# Designing a minibinder against reactive intermediate/imine deaminase

An arginine projects from a helix of the target, reactive intermediate/imine deaminase, offering both a charged tip and a long stem to lean on. Around it lie amide side chains, acidic residues, phenylalanines and a proline-bearing loop.

Target sequence: MSTKEIIRSEKAPKAIGPYSVATRFGNLVFTAGQAGLVPETMELAPGGIAAETRQTLNNLINVLEAAGTSFDNALKTTVYLRDMADFAAMNAVYAEFFGATPPARTTIQAAALPKGAAVEIDVVACLES

Starting binder, 63 residues: SKKEQIRKLRRRLRRLYQVLQVLEQEEASGELSPEERKYARAFAADIKGKVKRINARIAKLKQ

Backbone model:
């Protein structure tokens, strides 16, 4: 019988509220949403949507590594943009991190994001079989 | 199989090198502010750390 496991990562931004950075159940991993916060400072990466997207994706890499998986096993991403006008710039950076077999993806514009972030992303991944 | 594991690790390396290449091109442009340059160098160092660890894993699998 599988039970819920809590994932912690020292290399990603700390949880600052009542949530885990990721949970694992069976072979599935669910991450919290990640904004482009620099783990050491808890401030948004300077450089706008491109820098924030890179930092967000690197934070997710670190969380998935702590869970024993990687972007190669990502099944679904959800991208939240503060402003849909940033879609092309976000997408260009996103393409740096995903190859020939990218996960399913939803992208939406949110009314607001925490800390005034330009982007937030969450991931569902599986463990390597 | 070890061959399949190495192939997956090499795909991860290619993506990390692509990120480093973009960061190098941005720094070479001369268009980054001092704050952006400092951040970009720290970010690149983190990516290089991931590259180093993946190369070590590949080397161990080849033994």
């Amino acid at each position: 019988m599988s039970t819920k496991e809590i994932i912690r990562s020292e290399k990603a931004p700390k949880a600052i509220g009542p949530y885990s950075v990721a949970t694992r159940f069976g072979n599935l991993v669910f991450t919290a949403g990640q904004a482009g916060l620099v783990p050491e400072t808890m401030e948004l990466a300077p450089g706008g949507i491109a820098a924030e997207t890179r930092q967000t994706l690197n934070n997710l890499i670190n969380v998935l590594e702590a869970a024993g998986t990687s972007f190669d096993n990502a099944l679904k991403t959800t991208v939240y943009l503060r402003d849909m006008a940033d879609f092309a710039a976000m997408n260009a950076v996103y393409a740096e991190f995903f190859g020939a077999t990218p996960p399913a993806r939803t992208t939406i514009q949110a009314a607001a994001l925490p800390k005034g972030a330009a982007v937030e992303i969450d991931v569902v991944a599986c463990l390597e079989s | 199989s070890k061959k399949e594991q190495i192939r997956k690790l090499r795909r991860r390396l290619r993506r990390l090198y692509q990120v480093l290449q973009v960061l190098e091109q941005e720094e070479a442009s001369g268009e980054l502010s001092p704050e952006e340059r400092k951040y970009a160098r720290a970010f690149a160092a983190d990516i290089k750390g991931k590259v180093k660890r993946i190369n070590a894993r590949i080397a161990k699998l080849k033994q």

Nothing here is measured in a lab: structures and outcomes alike are computed predictions. That arginine, target R54, initially meets L23 and E26 from the binder's first helix and F43 from its second. Every edit is to the binder, and each mutant is made from, and compared with, the best design so far.

1. Would the binder bind better or worse after K50R? Better, by prediction. On helix 2, the lysine hydrogen-bonds to target N62, while arginine reaches N58 as well. Its broad guanidinium group probably suits bridging these neighbouring amides. K50R is carried forward.

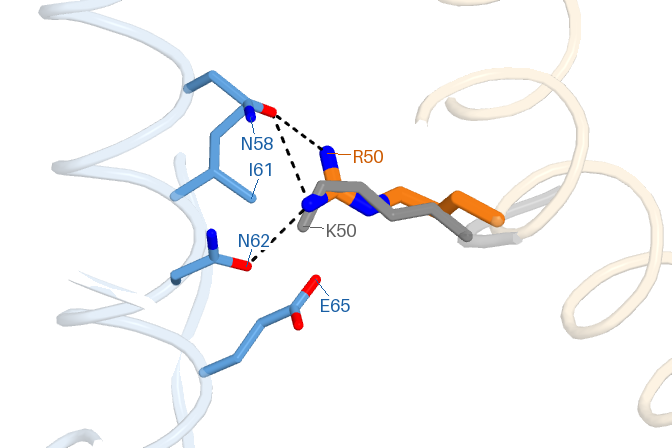
K50R beside target N58, I61, N62 and E65, with the old side chain gray, the new one orange and target residues blue. The close-ups each come from a single predicted structure, whose polar contacts are dashed; a bond that most other predictions lack is treated as absent in the text.

2. Which direction does predicted binding move with L23I+Y39M? Sharply downward. Beforehand, binder L23 leans on target R54, and binder Y39 lies against target V38, A45 and P46 while hydrogen-bonding to Q55. The mutant cannot be placed reliably, so its contacts are unknown. Losing the ring and its hydrogen bond is a plausible cause, but the isoleucine may contribute. Both edits are dropped.

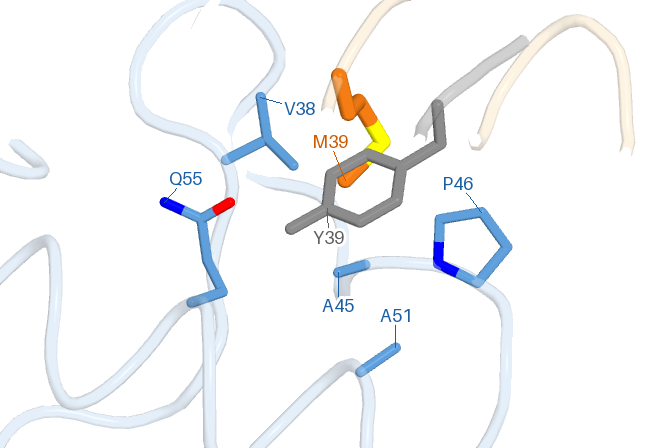
Y39M beside target V38, A45, P46, A51 and Q55.

3. Is V22Q+R53K a stronger or weaker binder than the best design so far? Much weaker, the prediction says. Position 22, on helix 1, still touches target E96, and position 53, on helix 2, still holds a positive charge near target K11. These contacts do not explain the drop, and neither edit is kept.

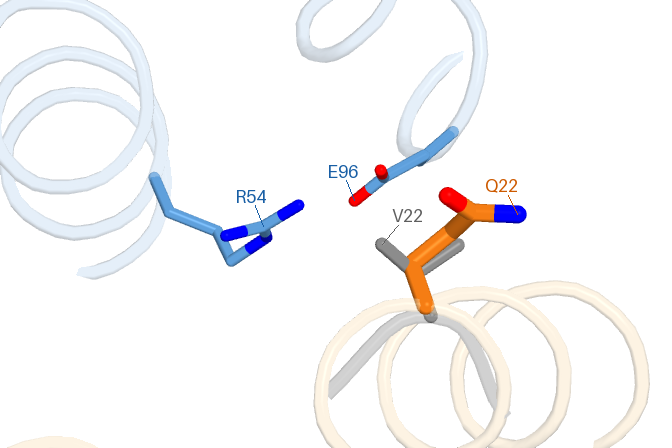
V22Q beside target R54 and E96.

4. Is K38E favourable or unfavourable for binding? Neither; it looks neutral in the model. This helix 2 position makes no lasting target contact with either side chain, which may be why it tolerates charge reversal. K38 stays.

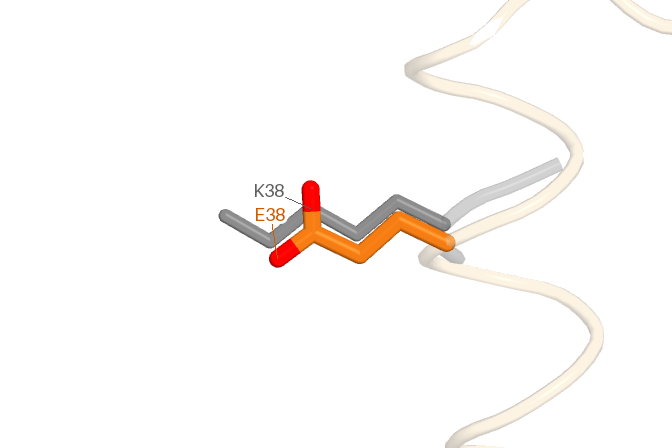
K38E, with no target residue near enough to draw.

5. Does V19I+Y39W gain or lose affinity for the target? It is predicted to gain. On helix 1, position 19 keeps target F97 and trades R54 for E96, while binder V22 eases away from E96. On helix 2, tryptophan keeps target A45, P46 and the Q55 hydrogen bond, and trades V38 for A51. Larger side chains may fill these surfaces better, though neither edit can be credited alone. Both are carried forward.

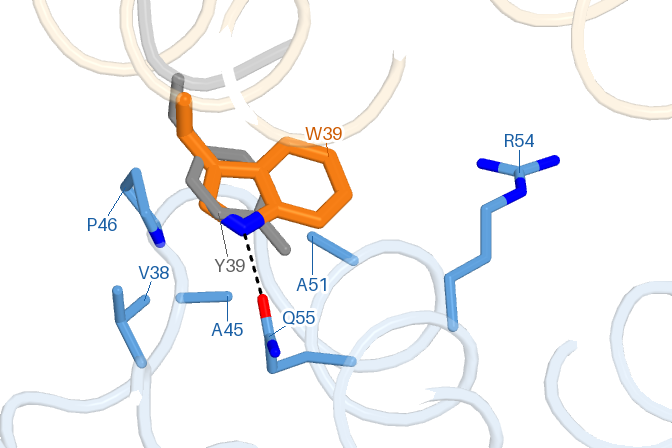
Y39W beside target V38, A45, P46, A51, R54 and Q55.

6. In the model, does K8R+R15L tighten or loosen the complex? It loosens it. Both edits sit on helix 1, where position 8 keeps its salt bridge to target E128. Binder R15 pairs with target D72 and lies along F97, F98 and G99, whereas leucine retains only F98. The lost charge and reach seem the likelier cause. Neither edit is kept.

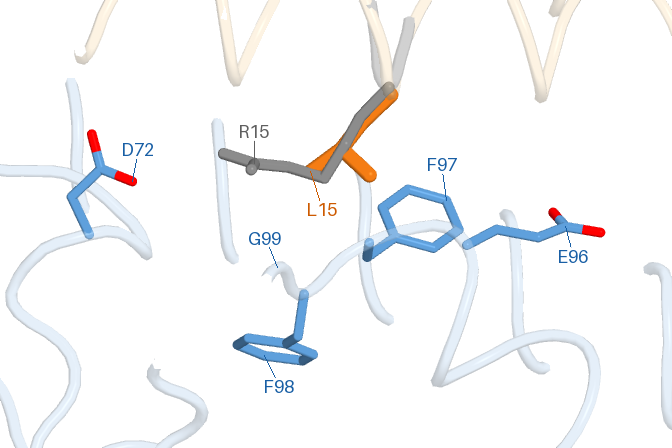
R15L beside target D72, F97, F98 and G99.

7. Would the binder bind better or worse after E35D? Neither; binding is expected to be similar. On helix 2, E35 rests against target P46, which the shorter aspartate only grazes. That contact appears to matter little, and E35 stays.

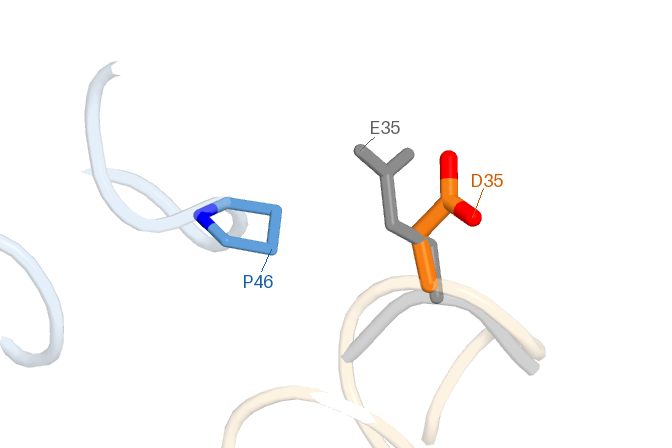
E35D beside target P46.

8. Which way does computed binding move with R15K+E36K? Steeply downward. Binder K15 touches target F98 and hydrogen-bonds to its backbone, but gives up the D72 salt bridge, F97 and G99. On helix 2, position 36 keeps target G47 and loses P46. Positive charge alone may be insufficient at 15, although either edit could be responsible. Both are discarded.

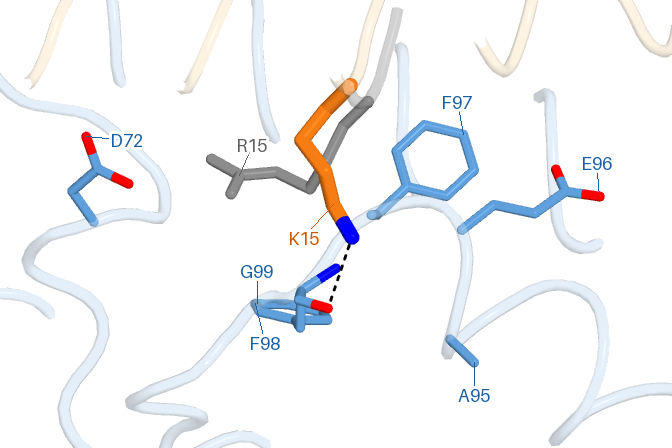
R15K beside target D72, F97, F98 and G99.

9. Is R12E+E26L a stronger or weaker binder than the best design so far? Far weaker, by prediction. On helix 1, R12 forms a salt bridge with target D72, as E26 does with target R54. No trustworthy arrangement emerges for the mutant. Presumably glutamate would repel D72 and leucine would leave R54 without its charged partner, but the effects cannot be separated. Neither edit is kept.

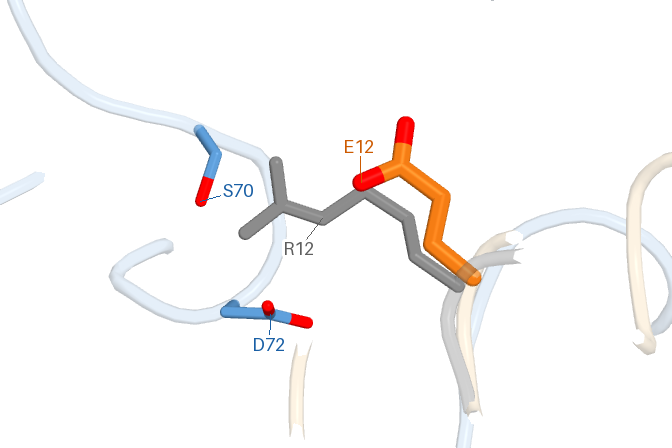
R12E, overlaid on the earlier design's pose, beside target S70 and D72.

10. Is V22K+D46Q favourable or unfavourable for binding? Favourable, as modelled. Binder V22 only brushes target R54 and E96, whereas lysine lies against E96 and forms a salt bridge with it. On helix 2, glutamine preserves the hydrogen bond from position 46 to target N58. The new charge pair may explain the gain, though D46Q could share the credit. Both edits go forward, even with binder E35 now near the similarly charged target E43.

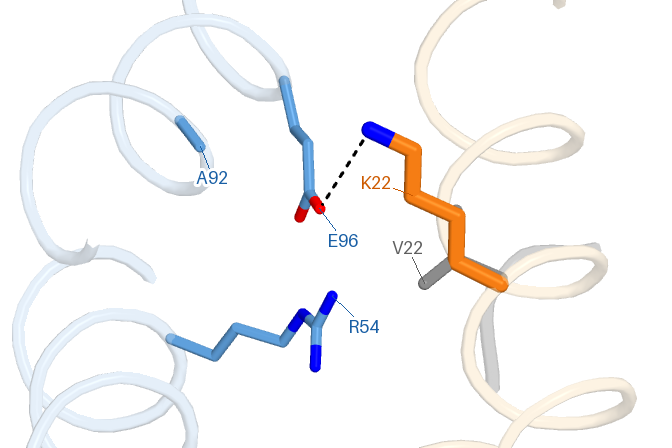
V22K beside target R54, A92 and E96.

11. Does L23F gain or lose affinity for the target? It loses predicted affinity. Both side chains meet target R54, but other contacts shift. Binder R15 loses target G99, binder F43 loses target Q55, and binder E26 approaches the acidic target E96. The bulky ring may disturb the fit more than a new salt bridge from binder R12 to target E128 can offset. L23 stays.

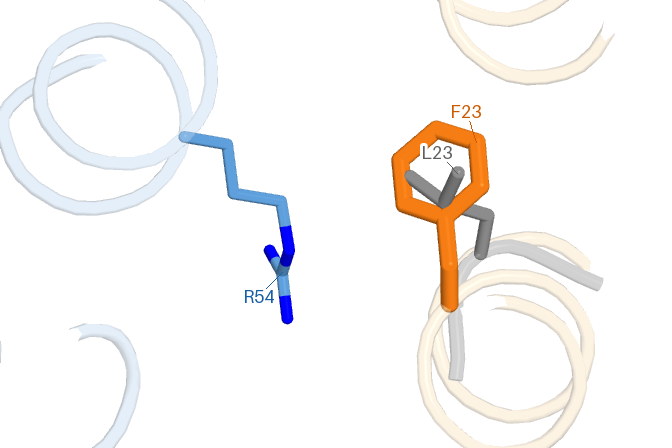
L23F beside target R54.

12. Does F43T+R50Y tighten or loosen the modelled complex? It loosens it greatly. Binder F43 covers target R54, Q55 and N58, while threonine scarcely reaches Q55. Binder R50 by now touches target I61 and pairs with E65, besides hydrogen-bonding to N58 and N62. Tyrosine merely rests on I61 and E65. Either loss could be costly, despite new packing of binder R53 against target K11 and E65. Both edits are dropped.

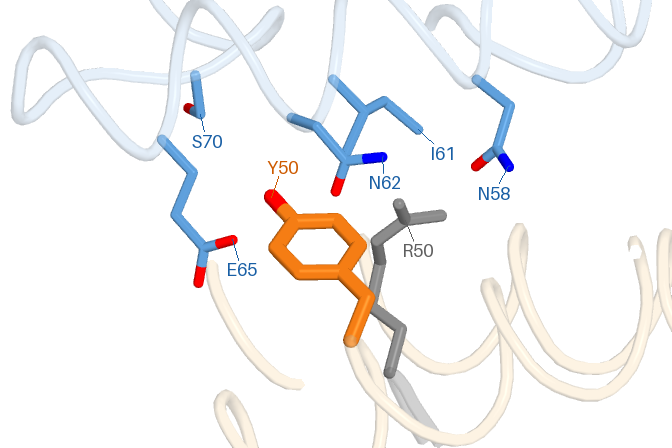
R50Y beside target N58, I61, N62 and E65.

13. Would the binder bind better or worse after R15Y+R50Q? Much worse, the model suggests. Of the arginines' contacts, binder Y15 retains only target G99, and Q50 only the hydrogen bond to target N58. Binder R11 takes up a salt bridge with target D72, and binder R53 settles against target K11, but these apparently cannot replace the arginines' wider networks. Neither edit is kept.

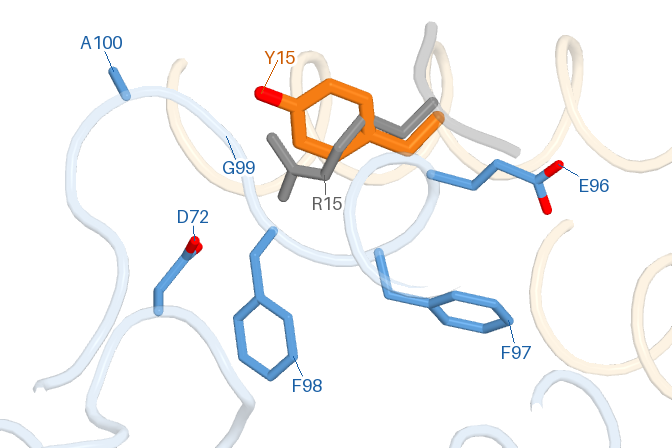
R15Y beside target D72, F97, F98 and G99.

14. Which direction does predicted binding move with L13V+L16F? Upward. Neither helix 1 leucine holds a steady target contact, nor does the new valine. Phenylalanine, however, reaches target I61, while binder R15 slips off target F97. Covering the hydrophobic isoleucine is the likely benefit, though an indirect effect of L13V remains possible. Both edits are carried forward.

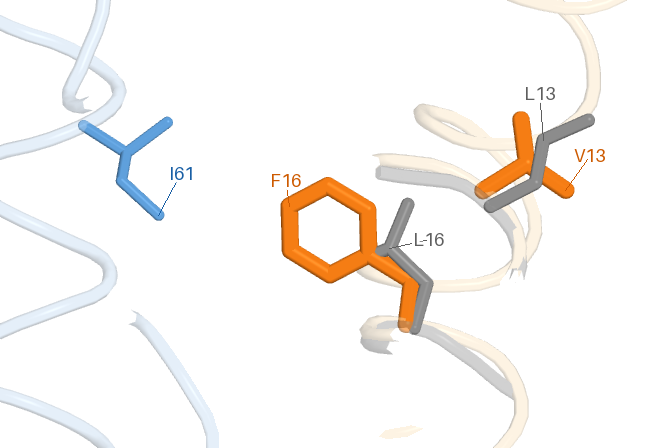
L13V+L16F shown with target I61.

15. Is F43L+K60E a stronger or weaker binder than the best design so far? Neither; it is predicted to be about on par. Binder L43 keeps target R54 and N58 but loses Q55. Position 60, on helix 2, has no regular target partner before or after. A sizeable hydrophobic side chain seems enough at 43, even without a ring. The edits are not adopted.

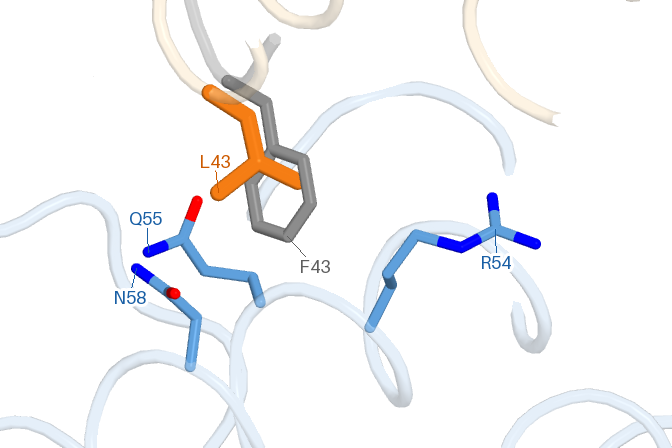
F43L beside target R54, Q55 and N58.

16. Is F43V+R53W favourable or unfavourable for binding? Strongly unfavourable, as computed. Binder V43 loses target R54 and N58 and only skims Q55. Tryptophan removes the positive charge near target K11 but finds no stable contact, and binder K22 loses its salt bridge to target E96. Like threonine, valine may be too short for position 43, though both come paired with another edit. Neither edit is kept.

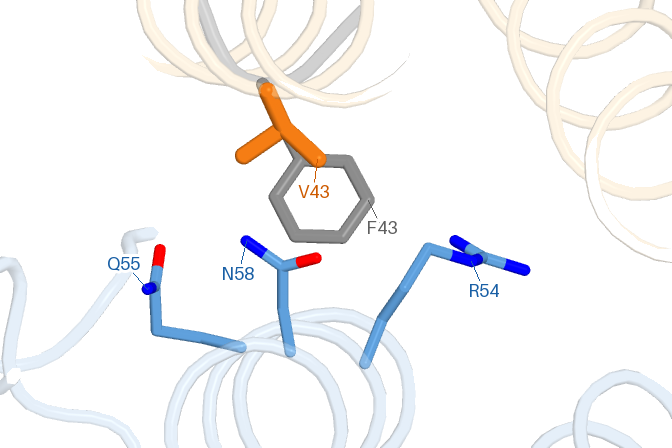
F43V beside target R54, Q55 and N58.

The best design overall is mutant 14, which carries L13V+L16F+V19I+V22K+Y39W+D46Q+K50R. It is predicted to bind far better than the starting design, with a confidently modelled interface.

Final sequence: SKKEQIRKLRRRVRRFYQILQKLEQEEASGELSPEERKWARAFAAQIKGRVKRINARIAKLKQ

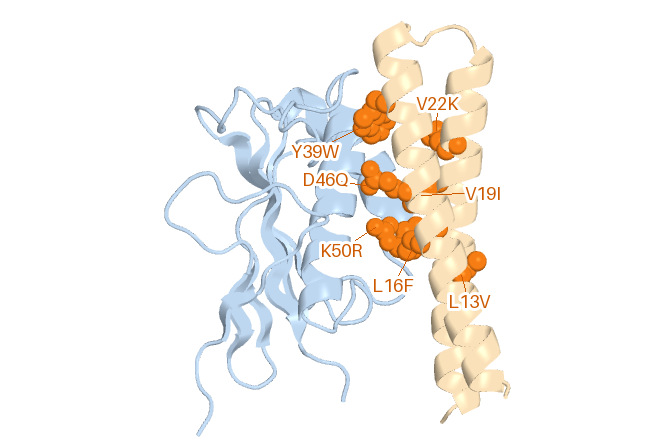
The whole final complex, with the target pale blue, the binder pale orange and side chains that differ from the start as orange spheres.

What does this target want from a binder? Most edits come in pairs, so preferences at single positions are largely inferred. On helix 1, the predictions favour complementary charges: arginines at 12 and 15 for target D72, lysine at 22 for target E96, and glutamate at 26 for target R54. Between them they favour hydrophobic side chains: phenylalanine at 16 against target I61, isoleucine at 19 against target E96 and F97, and leucine at 23 against target R54.

On helix 2, they favour tryptophan at 39, which covers target A45 and P46 and hydrogen-bonds to Q55, and phenylalanine or leucine at 43 over target R54 and N58. Position 46 suits a hydrogen-bonding partner for target N58, and position 50 an arginine spanning target N58, N62 and E65.

Binder positions 35, 38 and 60 appear tolerant of the edits tried. The predictions argue against phenylalanine at 23, short branched side chains at 43, replacing the arginines at 15 or 50, and giving up the charge pairs at 12 and 26 together.